The target is a bacterial protein containing a DUF1428 domain. Its binding site combined helices, strands and a long loop, with aromatic and methionine side chains bordered by lysines. The starting design was a helical minibinder of 70 residues.

Target sequence: MAYYDFAVIPVRTSNLAAYRKMVKQGAAAWKRCGALEYVEAIGDGLTPGKRTSFPRSVKAKPDETVGVALLKFKNKAARNKAWKLIMKDPFMNQFDGKTMPFDGKRMFFGGFKPIGGF

Starting binder: SISQKMIKKIQKMLDKGMYETKKNQKKLRKIALDAIDYIEKNGTEEELDELFSRIIPEYYAVVIGYINNQ

A model of the two together, with the target as the first chain:
Amino acid sequence: MAYYDFAVIPVRTSNLAAYRKMVKQGAAAWKRCGALEYVEAIGDGLTPGKRTSFPRSVKAKPDETVGVALLKFKNKAARNKAWKLIMKDPFMNQFDGKTMPFDGKRMFFGGFKPIGGF
Amino acid sequence: SISQKMIKKIQKMLDKGMYETKKNQKKLRKIALDAIDYIEKNGTEEELDELFSRIIPEYYAVVIGYINNQ
């Protein structure tokens, strides 16, 4: 049974061009690691609303938009293997050692089992 | 258990911010890979899920942190 990872990520709007470039390189890496699908999408006209919403879910700042990521795998075993492989993939060698602390509590993710659809 | 000790060690490294430099990112990744291998063979599915819940955000911190510093 197929297995999915979904993530919701605050992304600084001024960095969208760099984000697109990373996604292109990441797509090749995730394919090498056995992902069946890898999709990154950026919010379009999202509003915080008065209740729950995508911007509120990650406490998006005024200079941020919301990205969503989808990874599809053949099954959970393939998903676990892919995460092992990505950590060893040359794609990871390019990142400099300094990362700005992003609030790890702002982004979130999880694994999902499909229950229907086409 | 040995699986629980591995997960605690990784959490301590994360709490110290070891994902914030390239040198420490490589060290953390190596320890995480060893833990995945061990827990796959010797641990529970719940322990493996817990391990991934600790290390997947680290992947995003490295990648997104890089992007945000361009």
């Amino acid at each position: 049974m197929a297995y999915y990872d979904f993530a919701v990520i605050p992304v600084r709007t001024s960095n969208l061009a760099a984000y697109r470039k990373m996604v292109k390189q990441g797509a090749a890496a995730w394919k090498r690691c056995g992902a069946l699908e890898y999709v990154e999408a950026i919010g379009d006209g999202l509003t915080p609303g008065k209740r729950t919403s995508f911007p509120r879910s990650v406490k998006a700042k005024p200079d941020e938009t919301v990205g969503v990521a989808l990874l599809k795998f053949k099954n959970k075993a393939a998903r676990n293997k892919a995460w092992k492989l990505i950590m060893k993939d040359p794609f990871m060698n390019q990142f400099d050692g300094k990362t700005m602390p992003f609030d790890g509590k702002r982004m979130f993710f999880g694994g999902f089992k499909p229950i229907g659809g086409f | 258990s040995i699986s629980q000790k591995m997960i605690k060690k990784i959490q301590k490294m994360l709490d110290k911010g070891m994902y914030e430099t390239k040198k420490n990112q490589k060290k953390l990744r190596k320890i995480a890979l060893d833990a995945i291998d061990y827990i796959e063979k010797n641990g529970t599915e719940e322990e493996l899920d817990e391990l991934f819940s600790r290390i997947i955000p680290e992947y995003y911190a490295v990648v997104i942190g890089y992007i945000n510093n361009q």

All structures and outcomes here were computed, and none was measured in an assay. Each variant was built on the working design, the best one up to that point, and compared with it.

The first change was I67V, in the binder's third helix, where the isoleucine lay against target A18, Y19 and M22 and made a backbone hydrogen bond to N15. Incorporating I67V was predicted to boost affinity, and it was kept. Valine held the same nonpolar contacts without the hydrogen bond. The smaller side chain may have fitted more comfortably, though the contacts alone did not explain the gain.

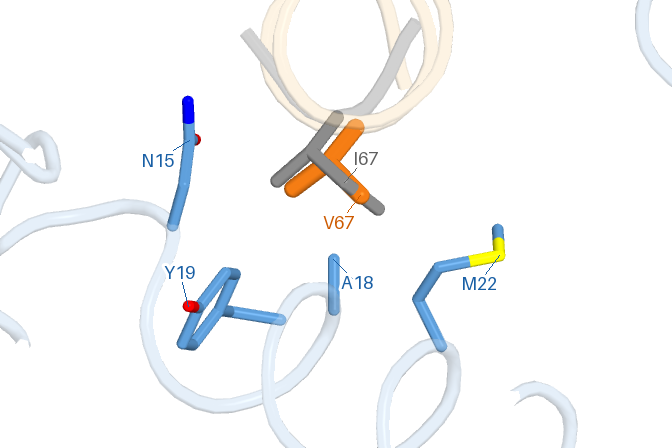
I67V beside target N15, A18, Y19 and M22, with the old side chain gray, the new one orange and target residues blue. Dashes in these pictures mark polar contacts in a single prediction; the text goes by what most predictions agree on, which may be fewer bonds.

I36F replaced an isoleucine in the second helix that rested on target K84. Introduced into the binder, it gave a lower predicted affinity and was dropped. The phenylalanine touched N80 as well as K84, but a rigid ring may have been awkward against these polar side chains.

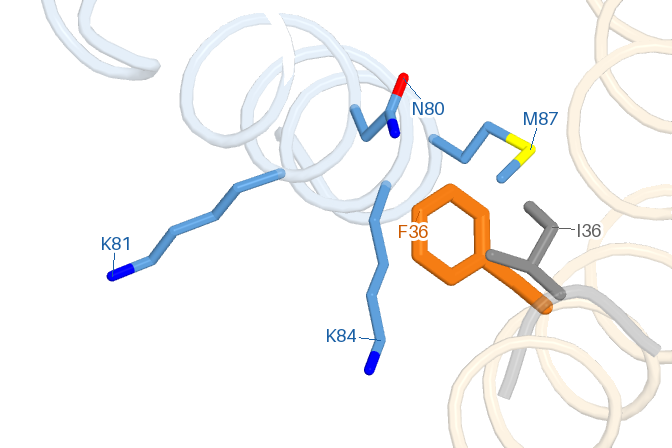
I36F with target N80, K81, K84 and M87.

E58Y changed a third-helix glutamate that had no steady contact with the target. This variant's computed affinity was higher, and it became the working design. The tyrosine settled against target M87, and binder Q25 and G65 gained hydrogen bonds to the backbone of the long loop. An aromatic ring was probably a better neighbor for methionine than a carboxylate had been.

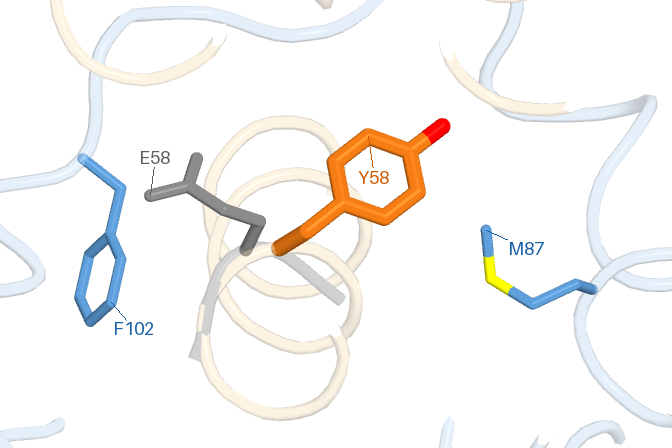
E58Y with target M87 and F102.

D49S and G65L came together in the third helix. Binder D49 had formed a salt bridge with target K76, and G65 a backbone hydrogen bond with target M100. The predicted affinity conferred by the pair fell far behind that of the working design, and both were discarded. The binder no longer had a reliably modelled position on the target. Losing the charge pair or crowding the loop with leucine could each have been responsible.

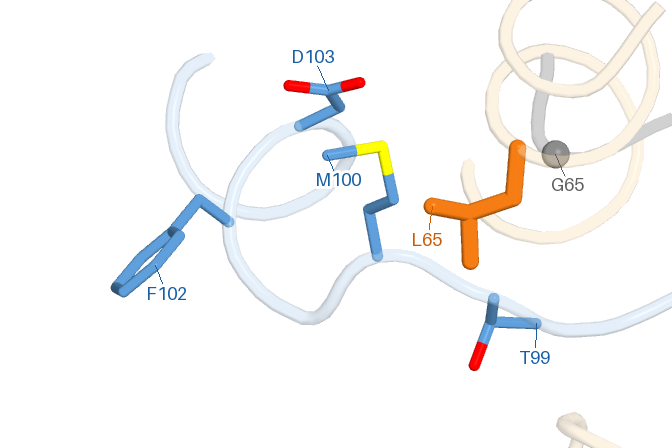
G65L with target T99, M100, F102 and D103.

The next variant combined Q25M and V62E. Binder Q25, in the second helix, had hydrogen-bonded to the backbone of target F95, D96 and G97, while V62, in the third, sat against M92 and F95. One would expect this variant to bind far more weakly, and it was set aside. Methionine made no lasting contact, the glutamate lay against target F95 and T99, and binder Y59 lost its hold on target W30. Removing a polar anchor and placing a charge on a nonpolar patch were both plausible costs.

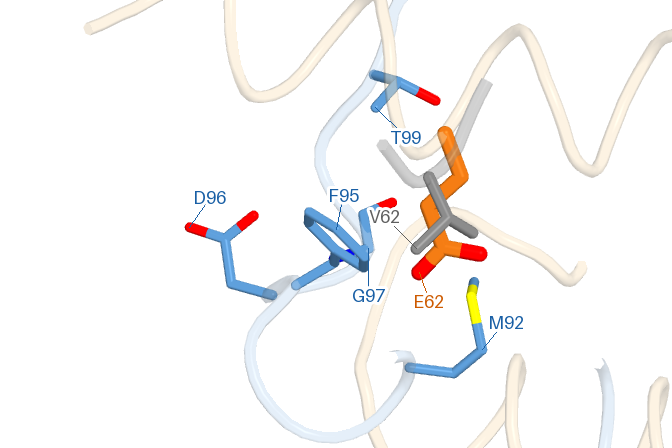
V62E with target M92, F95, D96, G97 and T99.

E20K altered a binder loop residue that only grazed target G97, T99 and P101, and I64Y a third-helix residue nestled against target I9, Y19 and F102. Compared with the working design, the pair was predicted to enhance affinity, and both were carried forward. The lysine remained peripheral. The tyrosine kept the old contacts, reached target M22 and hydrogen-bonded to target E40. A ring with a polar tip seemed well suited to a nonpolar pocket containing a carboxylate, although its contribution was not isolated.

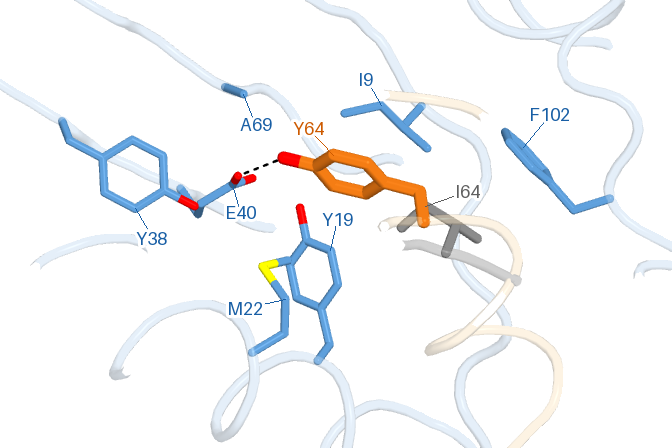
I64Y with target I9, Y19, M22, Y38, E40 and F102.

P57D and Y60D changed neighbors on one face of the third helix. The proline had touched target F109, and the tyrosine A7, W83, M107 and F109. Incorporating both was predicted to raise affinity, and they joined the working design. Each aspartate formed a salt bridge with target K105, while D57 also lay against F102 and F109, and D60 against M107. Pairing with the lysine may have outweighed the lost aromatic packing, and removing a proline may also have steadied the helix.

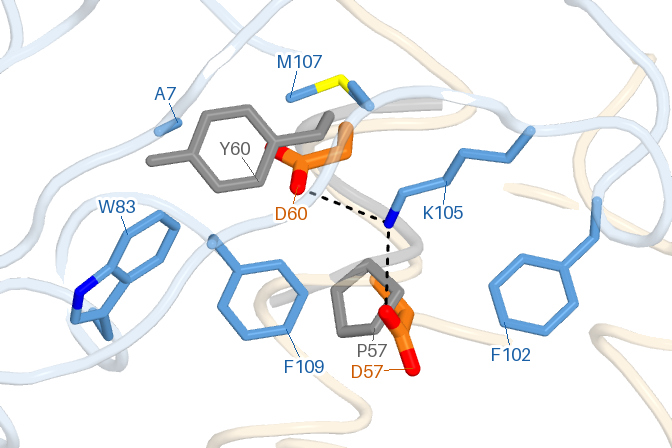
P57D and Y60D with target W83, F102, K105, M107 and F109.

Y66S trimmed a third-helix tyrosine that leaned on target F95. Once introduced, it left predicted affinity about the same, and it was not adopted. Serine still touched F95, suggesting that the ring added little here.

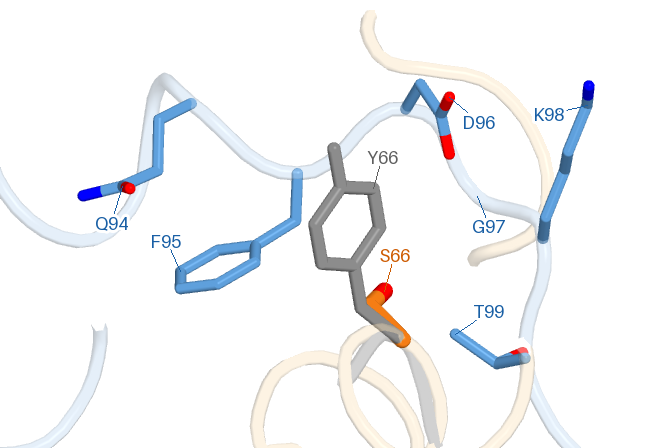
Y66S with target Q94, F95, D96 and T99.

Y19R and R29T were tried together. Binder Y19, in the loop, had lain against target T99 and F102 and hydrogen-bonded to the backbone of M100 and F102. Binder R29, in the second helix, had covered target M87 and M92 and hydrogen-bonded to their backbones and to N93. The variant's computed affinity was lower, so the working design stood. The new arginine found no steady partner, and the threonine touched only M87. Either change could have loosened the grip on the long loop and the helix before it.

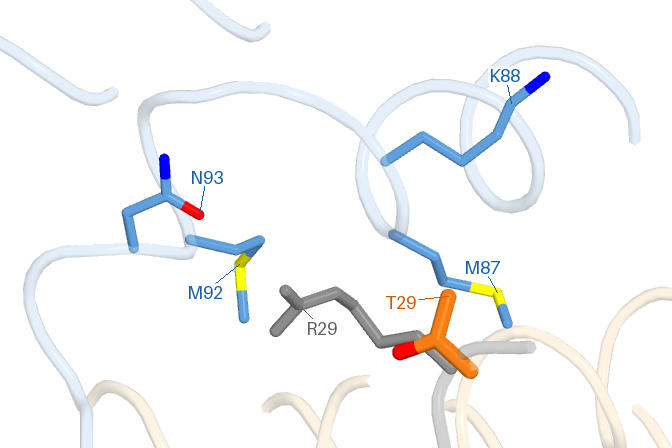
R29T with target M87, K88, M92 and N93.

E45Q and N69S lay toward opposite ends of the third helix. The glutamate had only brushed target K76, and the asparagine had touched target K98 and hydrogen-bonded to its backbone. The affinity predicted for the pair roughly equalled that of the working design, and neither was kept. Glutamine still only brushed K76, while serine bonded to the T99 backbone and touched M100, apparently trading one loop contact for a comparable one.

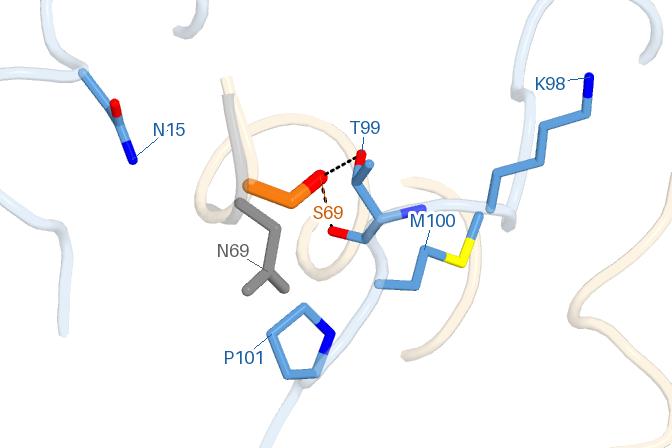
N69S with target K98, T99, M100 and P101.

E45Q was then tried alone, again replacing the glutamate at the fringe of target K76. One would expect this variant to bind about as tightly as the working design, which stayed unchanged. The contact remained marginal, so the charge seemed dispensable at this stage.

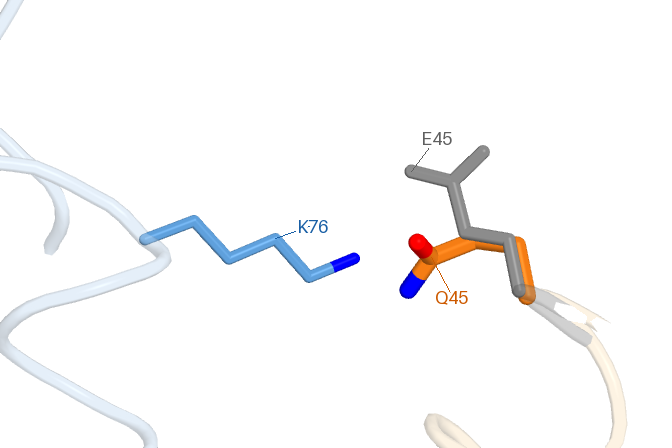
E45Q with target K76.

Y19F removed the hydroxyl from the binder tyrosine that lay on target T99 and F102 and bonded to the loop backbone. With it came I56Q, at a third-helix position against target W83 and F109. The pair was predicted to preserve affinity and was not taken up. Phenylalanine kept the F102 contact without the hydrogen bonds, and glutamine kept both of isoleucine's partners. Unless the effects cancelled, covering these rings mattered more than the exact side chain.

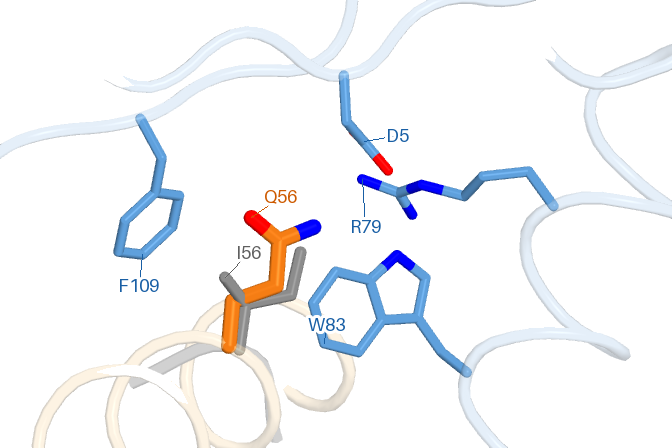
I56Q with target D5, R79, W83 and F109.

Y59M replaced a third-helix tyrosine set among target W30, W83, I86, F91 and M92 and hydrogen-bonded to W30. Incorporating it was predicted to reduce affinity, and the tyrosine stayed. Methionine touched W83, I86, M87 and M92 but lost W30 and F91. A flexible chain probably could not fill this aromatic pocket as the ring had, nor replace its hydroxyl.

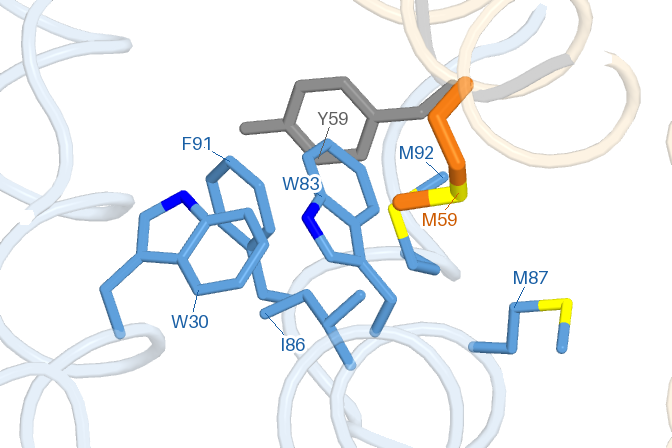
Y59M with target W30, W83, I86, M87, F91 and M92.

L33R and Y58V changed residues in the second and third helices that both touched target M87, the leucine also spanning K84 and K88. Introduced together, they compromised predicted affinity and were dropped. Both still reached M87, but the arginine lost K84, the binder shifted, and several hydrogen bonds to the long loop disappeared. A positive charge near the lysines or reduced cover over the methionine could have caused this.

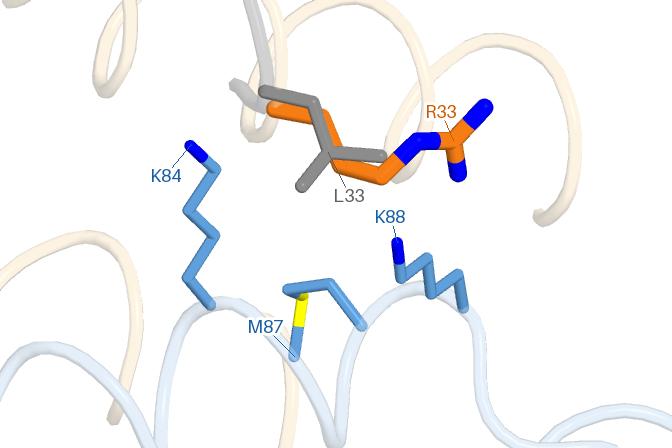
L33R with target K84, M87 and K88.

Y59F and G65S removed the hydroxyl that bonded to target W30 and added a side chain where glycine had skimmed target K98, T99 and M100. This variant's computed affinity was lower, and it was not retained. Phenylalanine stayed in the aromatic pocket but lost the hydrogen bond and the I86 contact, while serine met T99. The result fitted both a need for the hydroxyl, as with Y59M, and a shortage of room by the loop, as with G65L.

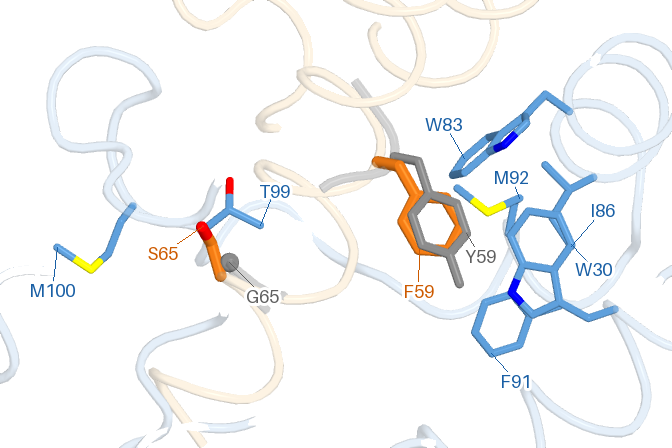
Y59F and G65S with target W30, W83, F91, M92, T99 and M100.

Y64H and N68V lay near the end of the third helix. The tyrosine had touched target I9, Y19, M22 and M107 and bonded to E40, and the asparagine had bonded to the backbone of target P10 and R12. The predicted affinity conferred by the pair trailed that of the working design, so both were left out. Histidine kept the E40 bond but lost target Y19 and M22, and valine kept only a backbone bond to N15. A less well filled pocket and the missing amide could both have contributed.

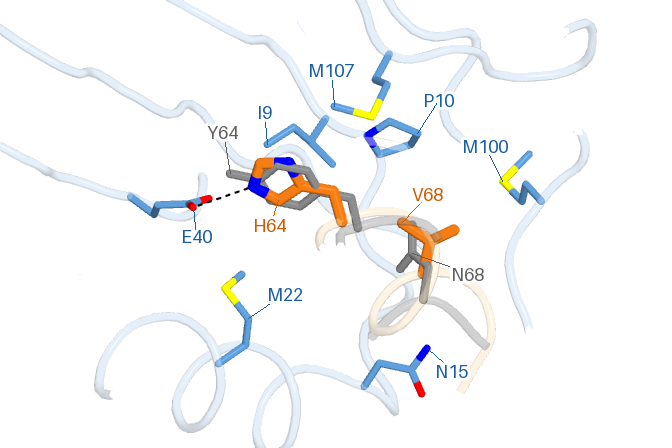
Y64H and N68V with target I9, P10, N15, M22 and E40.

The best design overall was the one completed by P57D and Y60D, which also carried I67V, E58Y, E20K and I64Y. It had a confidently modelled interface and was predicted to bind far better than the starting design.

Final binder: SISQKMIKKIQKMLDKGMYKTKKNQKKLRKIALDAIDYIEKNGTEEELDELFSRIIDYYDAVVYGYVNNQ

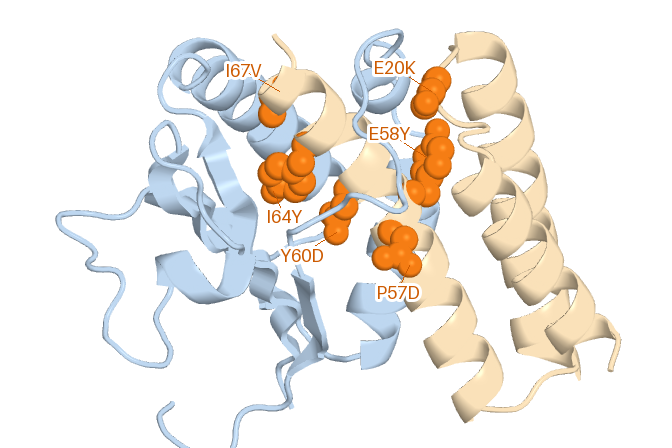
The final complex, with the target pale blue, the binder pale orange and the side chains that differ from the start as orange spheres.

Against this target, the predictions favored a third helix carrying tyrosine at binder position 59 for the W30 pocket, tyrosine at 58 over M87 and a compact valine at 67. With less certainty, since the changes came in pairs, they favored tyrosine at 64 reaching target E40, aspartates at 57 and 60 facing K105, and nonpolar residues at 33 and 62. They also supported keeping binder Q25, R29 and N68 as partners for the target's backbone, and D49 opposite K76. Binder positions 45, 56, 66 and 69 appeared tolerant, as did an aromatic swap at 19. The modelling argued against phenylalanine at 36 and methionine at 59 and, more tentatively, against a side chain at 65, a positive charge at 19 or 33, and a negative charge at 62.